# Mutating a minibinder against a DUF5071 protein

The target is a DUF5071 domain-containing protein from Hyphomicrobiales.

Target sequence: MIDVKGLIPRDKHDLDAVTTIQEAGYPAIAPILDELMEWTADGNWPVAHPLARFLSTLGRPIIEPVLRVLRGDDPTFKYFCLVTIVSALPVDVLKALESDLRRLAVNPSRWDKAEGVHEEAEAALLRLRS

Starting binder sequence: MKVIEFEYEGEIGHLLANKLKGDDVRVRVYASEKALKEIVEKLEKIKKELGLGDIFVDMKDKDAIMSMPKKKYEEFLKKFKKYVKNLN

Modelled complex:
């Protein structure tokens, strides 16, 4: 039995953990999916982009973790989530996010707006129309 | 998320702090272009004093972002508040 909690990155530089996560794949890493999402919260962290790319390949299992970010109170996390994960989602998965993307595009909070979250949400909505 | 409103040389700015994974805190500072240039100089000084990571500045969006271990955040904030007037 693989202890998947041992796969969680130990810090923002733990690229070996990211490689192991990619090799283990889904559904093996399903129990730690929210923890992995949180390690993408700062696009300046070395683990963030490779981990986000892997998470963007998971299909429907990533919907609820993404929704928890988009409905949260961290505008910078929302921005990175939109740019690094949502931007790479297939259209059929992206469709599940449509109402939250519309809310962010039309009715952003002050700080979502300052971060450009509304613009990235609008870019995602454009993909749904093409 | 914690929002600190401050004044720097007569201009209003904002510092946003969010807890991240791994006991890090992300700090983002918004200010006018003029104030931000000077504030970034103060942030660089604090970074050196506390051994913090890089500061990422975007003058078009008028913000500066940096992260630090949670254990250093209170000392960072204390030093930052010596350069600005806390309004809240």

All structures here are computed, and every effect on binding is a prediction drawn from them rather than a measurement.

## Y30→R

Y30, on the binder's third strand, lies against target W111 and A114 and hydrogen-bonds to target E115. Arginine here is predicted to diminish binding greatly. The mutant cannot be placed reliably on the target, which suggests that a charge complementary to E115 cannot replace the aromatic ring.

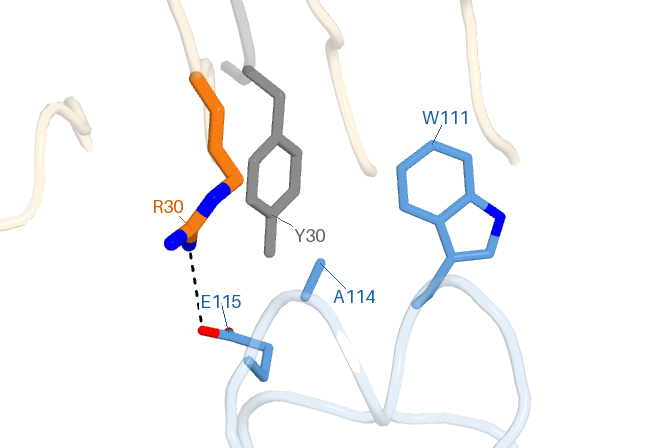
Y30→R beside target W111, A114 and E115, with the old side chain gray, the new one orange and target residues blue. Each close-up shows one of several predicted models, with close polar atoms joined by dashes; only those that persist from model to model count as bonds in the text.

## K21→R

On the second strand, binder K21 touches target E35, E38, W39 and W45, forming a salt bridge with E38. The arginine mutant is predicted to bind about as tightly, so the working design keeps lysine. R21 loses W45, and some contacts lapse elsewhere, but it preserves the salt bridge, probably making it a near equivalent.

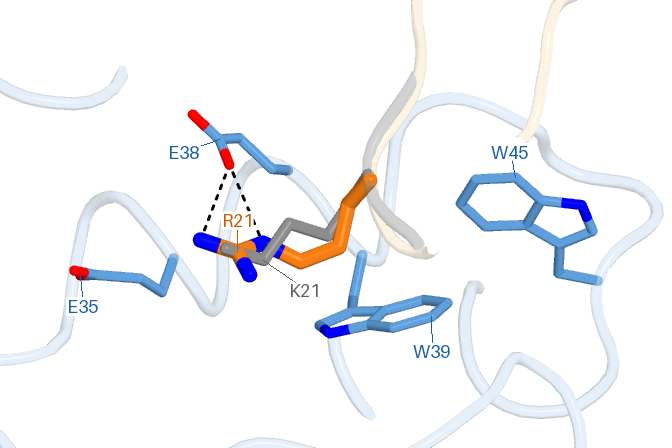
K21→R with target E35, E38, W39 and W45.

## H14→R

Binder H14, also on the second strand, rests against W111 in a target helix. With arginine, the design is predicted to bind far more weakly. No dependable binding mode emerges; a compact ring may suit the flat tryptophan better than a long, charged chain.

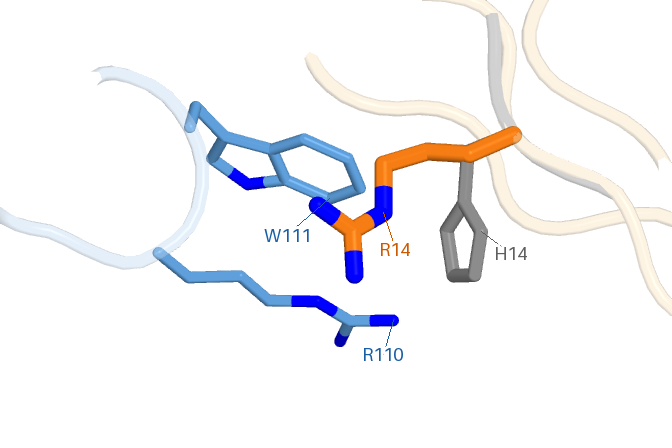
H14→R laid onto the earlier design's pose, near target R110 and W111.

## L20→F

The binder's second strand meets target loop residue W45 through L20. Phenylalanine is predicted to destabilize the complex severely, and its contacts cannot be assigned. Both side chains are hydrophobic, so the likely problem is the ring's size and rigidity.

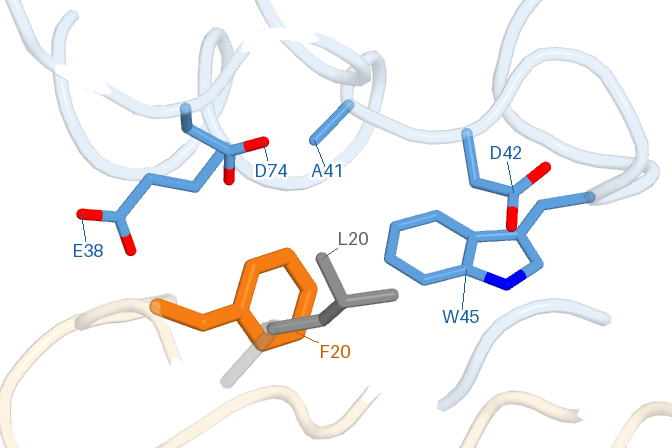
L20→F among target E38, A41, D42, W45 and D74.

## R26→N

From the third strand, binder R26 forms salt bridges with target D42 and D74, hydrogen-bonds to the backbone of A41 and touches T76. The asparagine mutant is predicted to bind much more weakly. It finds no convincing position, presumably because a short, neutral amide cannot engage these acidic loops as arginine does.

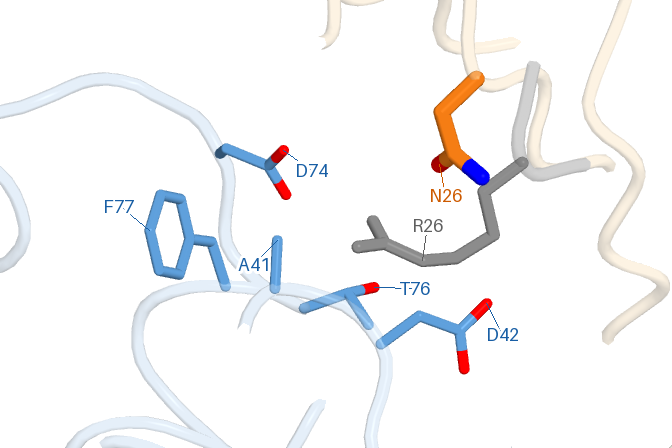
R26→N with target A41, D42, D74 and T76.

## R26→P

Proline now replaces the same binder arginine, the partner of target A41, D42, D74 and T76. This mutation is predicted to diminish binding sharply, and leaves the binder's placement uncertain. Besides removing the charge, proline lacks a backbone NH and may disturb strand pairing here.

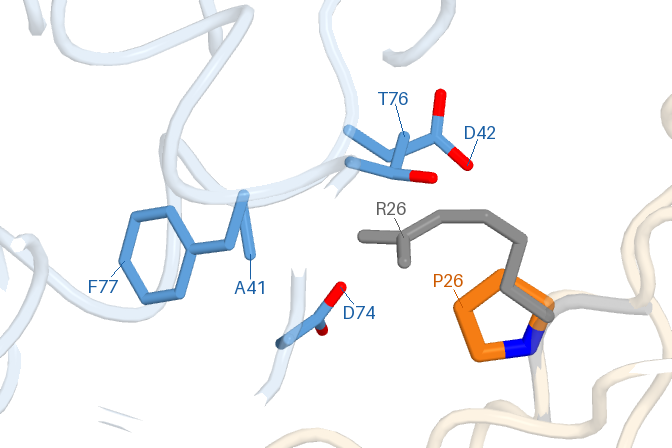
R26→P superimposed on the earlier design's pose, near target A41, D42, D74 and T76.

## K21→P

Binder K21, which pairs with target E38 and touches E35, W39 and W45, becomes proline. The mutation is predicted to boost binding and enters the working design. P21 sits against E38, W39 and W45. The E38 salt bridge disappears, as do those from binder D24 to target K12 and binder R26 to target D42. A compact, nonpolar ring beside two tryptophans may outweigh these losses.

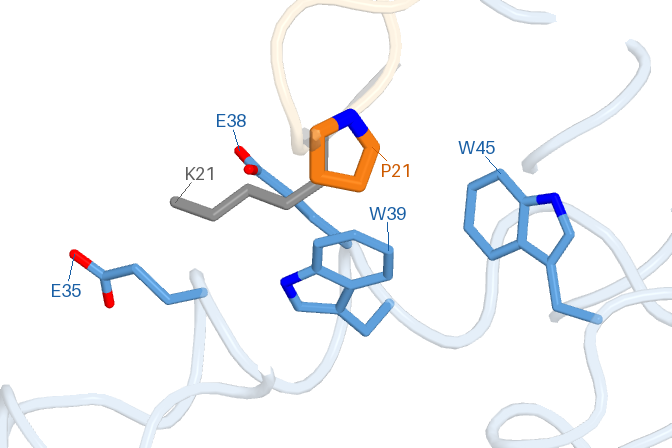
K21→P beside target E35, E38, W39 and W45.

## L16→S

L16, on the binder's second strand, leans on target W111. Serine is predicted to destabilize the complex greatly. The model offers no trustworthy arrangement, and a small polar group probably fails to cover the tryptophan as leucine does.

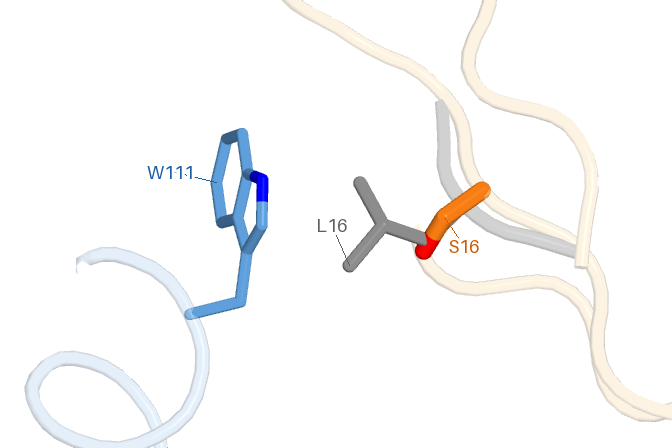
L16→S laid onto the earlier design's pose, beside target W111.

## M1→Y

In the binder's N-terminal loop, M1 touches target D73 and P75, and its backbone hydrogen-bonds to D73. The tyrosine mutant is predicted to bind more weakly. Y1 only grazes D73, although binder N18 gains a hydrogen bond to that residue's backbone. Flexible methionine may follow this target loop better than a stiff ring.

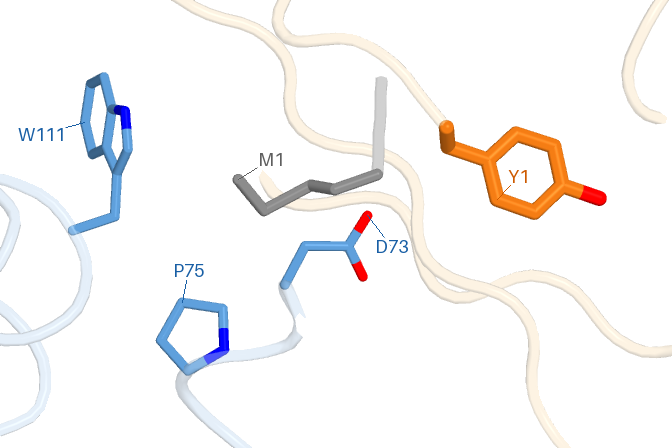
M1→Y with target D73, P75 and W111.

## D61→K

Binder loop residue D61 has no lasting contact with the target. Reversing its charge with lysine is predicted to boost binding greatly, and the mutation is carried forward. K61 forms a salt bridge with target E115. Because binder D63 lies near E115 in the starting design, lysine may also ease a local excess of negative charge.

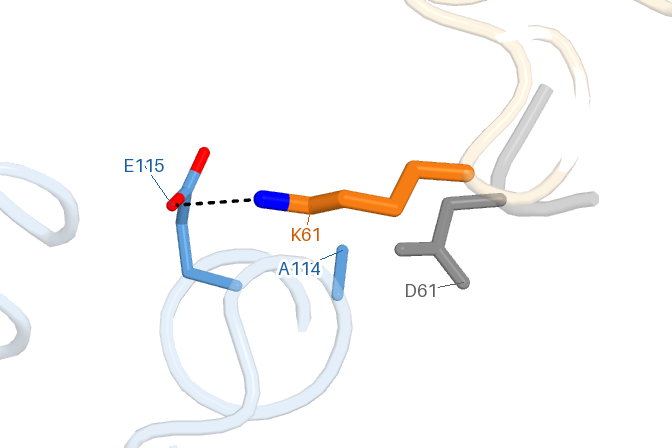
D61→K near target A114 and E115.

## R26→L

In the working design, binder R26 pairs with target D74 and touches T76. With leucine instead, the binder is predicted to bind far more weakly. No reliable complex results, suggesting that hydrophobic contact cannot substitute for arginine's reach and charge.

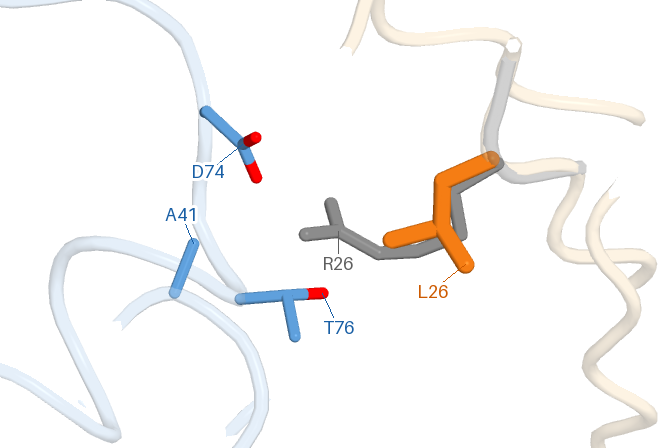
R26→L overlaid on the earlier design's pose, with target A41, D74 and T76.

## P21→W

Binder P21 nestles against target E38, W39 and W45. Tryptophan is predicted to diminish binding substantially. W21 touches target E35, E38 and W39 but misses W45, while new contacts appear elsewhere. Arginine also misses W45 without a clear penalty, so the likelier cause is difficulty accommodating a bulky, rigid ring.

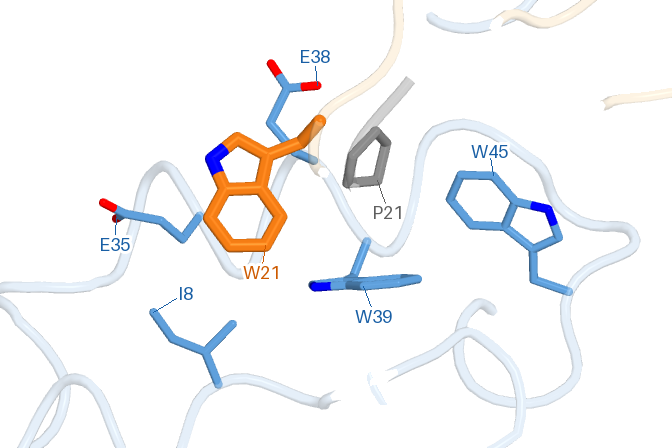
P21→W among target I8, E35, E38, W39 and W45.

## V3→W

V3 contacts target W111 from the binder's first strand. The tryptophan mutant is predicted to bind much more weakly. Despite its size, W3 hardly reaches W111, though binder N18 gains a hydrogen bond to the backbone of target D73. The large ring probably cannot fit where valine sits.

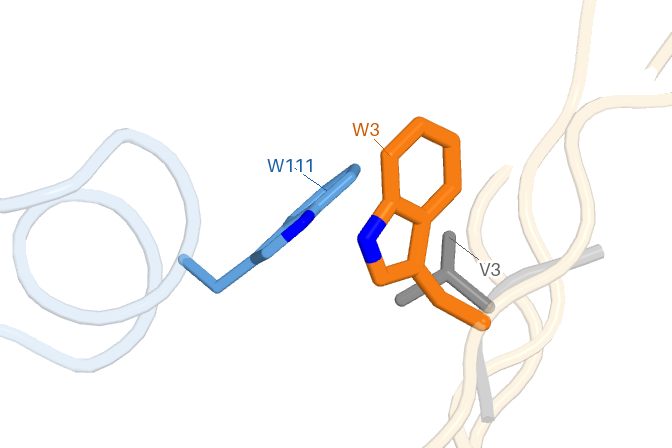
V3→W beside target W111.

## R26→W

Tryptophan takes the place of binder R26, which bridges to target D74 and lies against T76. The mutation is predicted to destabilize the complex severely, with no well-defined binding mode. Small polar, cyclic, aliphatic and aromatic replacements all fare poorly, pointing to a need for a long, positive side chain.

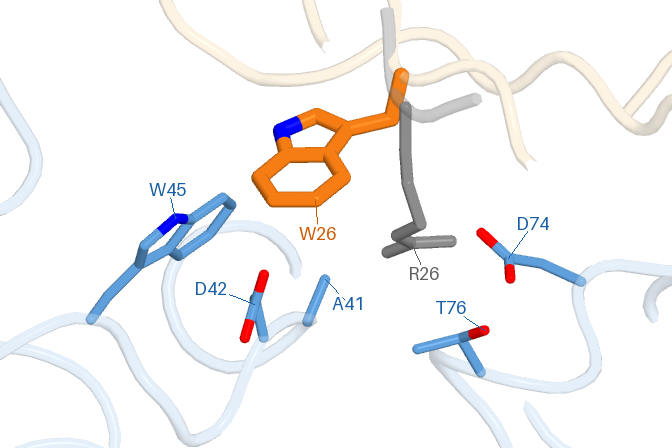
R26→W with target A41, D42, W45, D74 and T76.

## R28→E

On the third strand, binder R28 hydrogen-bonds to target T76 and forms a salt bridge with E115. Glutamate is predicted to diminish binding. E28 retains a hydrogen bond to T76 but sits near target D74 and E115, where like charges probably repel. Binder M1 also loses its hydrogen bond to target D73.

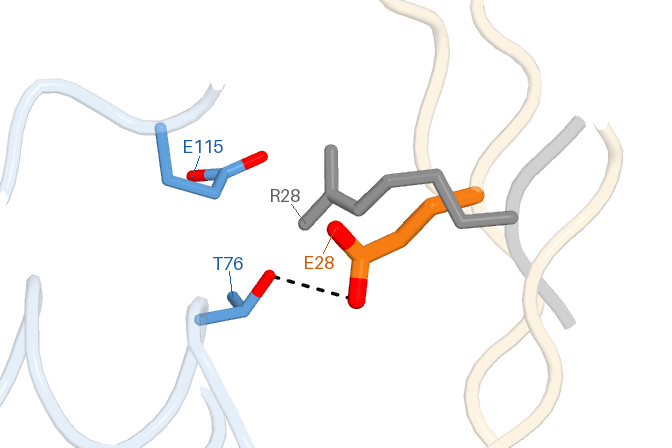
R28→E near target T76 and E115.

## Y30→F

Binder Y30 now contacts target W111 and A114, and phenylalanine removes only its hydroxyl. This mutant is predicted to bind more weakly. F30 keeps both partners, and binder H14 gains a hydrogen bond to target R110, so the contacts do not explain the loss. The hydroxyl's bond to target E115 in the starting design hints at a role, but is absent from the working design.

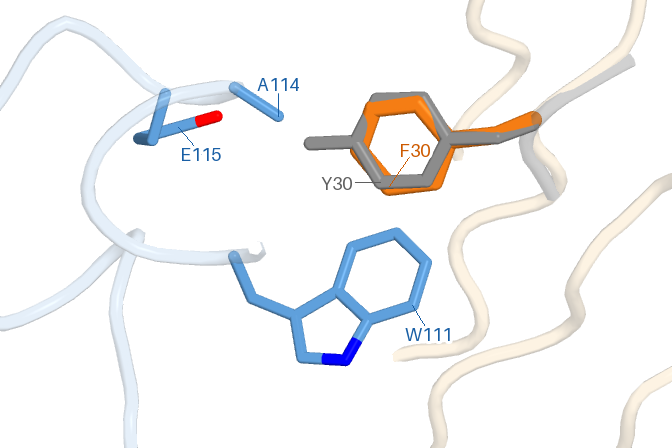
Y30→F with target W111, A114 and E115.

## D24→H

D24, on the binder's third strand, has no persistent target partner in the working design. Histidine is predicted to stabilize the complex and is kept. H24 rests against target W45, while binder L20 gains target A41 and D42, and binder F56 meets target N44. The histidine ring may help seat the binder along this whole loop.

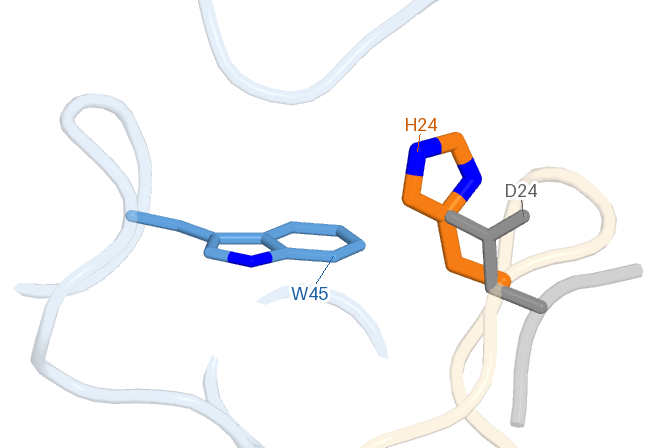
D24→H beside target W45.

## K19→A

Binder K19, on the second strand, only brushes target D74. Trimming it to alanine is predicted to diminish binding. A19 makes similarly marginal contact, but binder L20 loses target A41 and D42, and binder H24 loses target W45. Lysine may act indirectly, perhaps through longer-range attraction to the acidic surface.

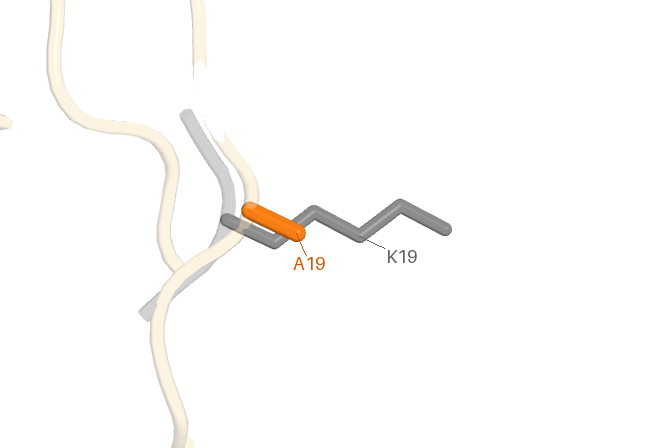
K19→A, with no target residue close enough to be drawn.

## R28→V

Binder R28, still hydrogen-bonded to target T76 and paired with E115, becomes valine. The mutant is predicted to bind more tightly and becomes the working design. V28 scarcely contacts either residue, but binder Y30 and K61 now press against E115, and K61 also reaches target Y79. Valine suits a strand and may make room for these neighbors, without the repulsion that glutamate brings.

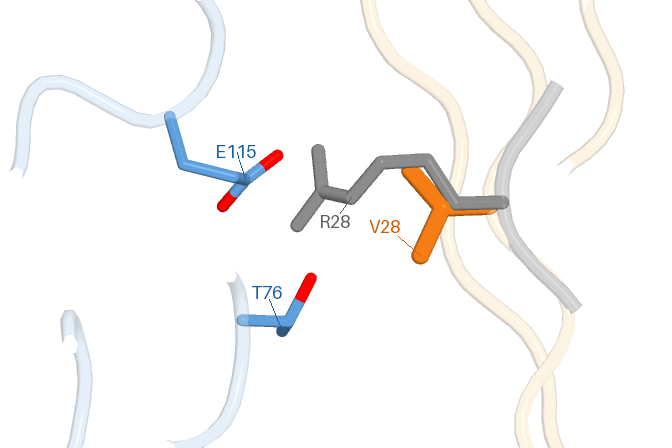
R28→V near target T76 and E115.

## K21→P + D24→H + R28→V + D61→K

The best design of the series carries these four mutations and is predicted to bind far more tightly than the starting binder.

Final binder sequence: MKVIEFEYEGEIGHLLANKLPGDHVRVVVYASEKALKEIVEKLEKIKKELGLGDIFVDMKKKDAIMSMPKKKYEEFLKKFKKYVKNLN

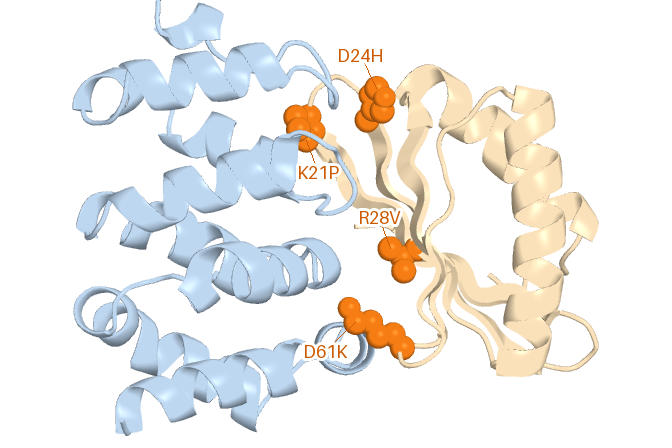
The final complex, with the target pale blue, the binder pale orange and side chains that differ from the start as orange spheres.

## What the target wants from a binder

The predictions favor closely fitted side chains around the target's tryptophans. Target W111 is best served by binder H14, L16 and Y30, which supply two rings and a hydrophobic chain, with tyrosine preferred to phenylalanine. Target W45 favors leucine at binder position 20, compact proline at 21 and a histidine ring at 24.

The acidic parts of the target favor well-placed positive charge: binder R26 for target D74, and binder K61 for target E115. With K61 present, small, neutral valine is preferred at binder position 28. Flexible M1 and lightly engaged K19 are also worth keeping on the binder.

The predictions argue against replacing binder R26, putting an acid at 28, shrinking L16 to serine, exchanging the rings at 14 or 30 for arginine, or introducing bulky aromatics at 1, 3, 20 or 21.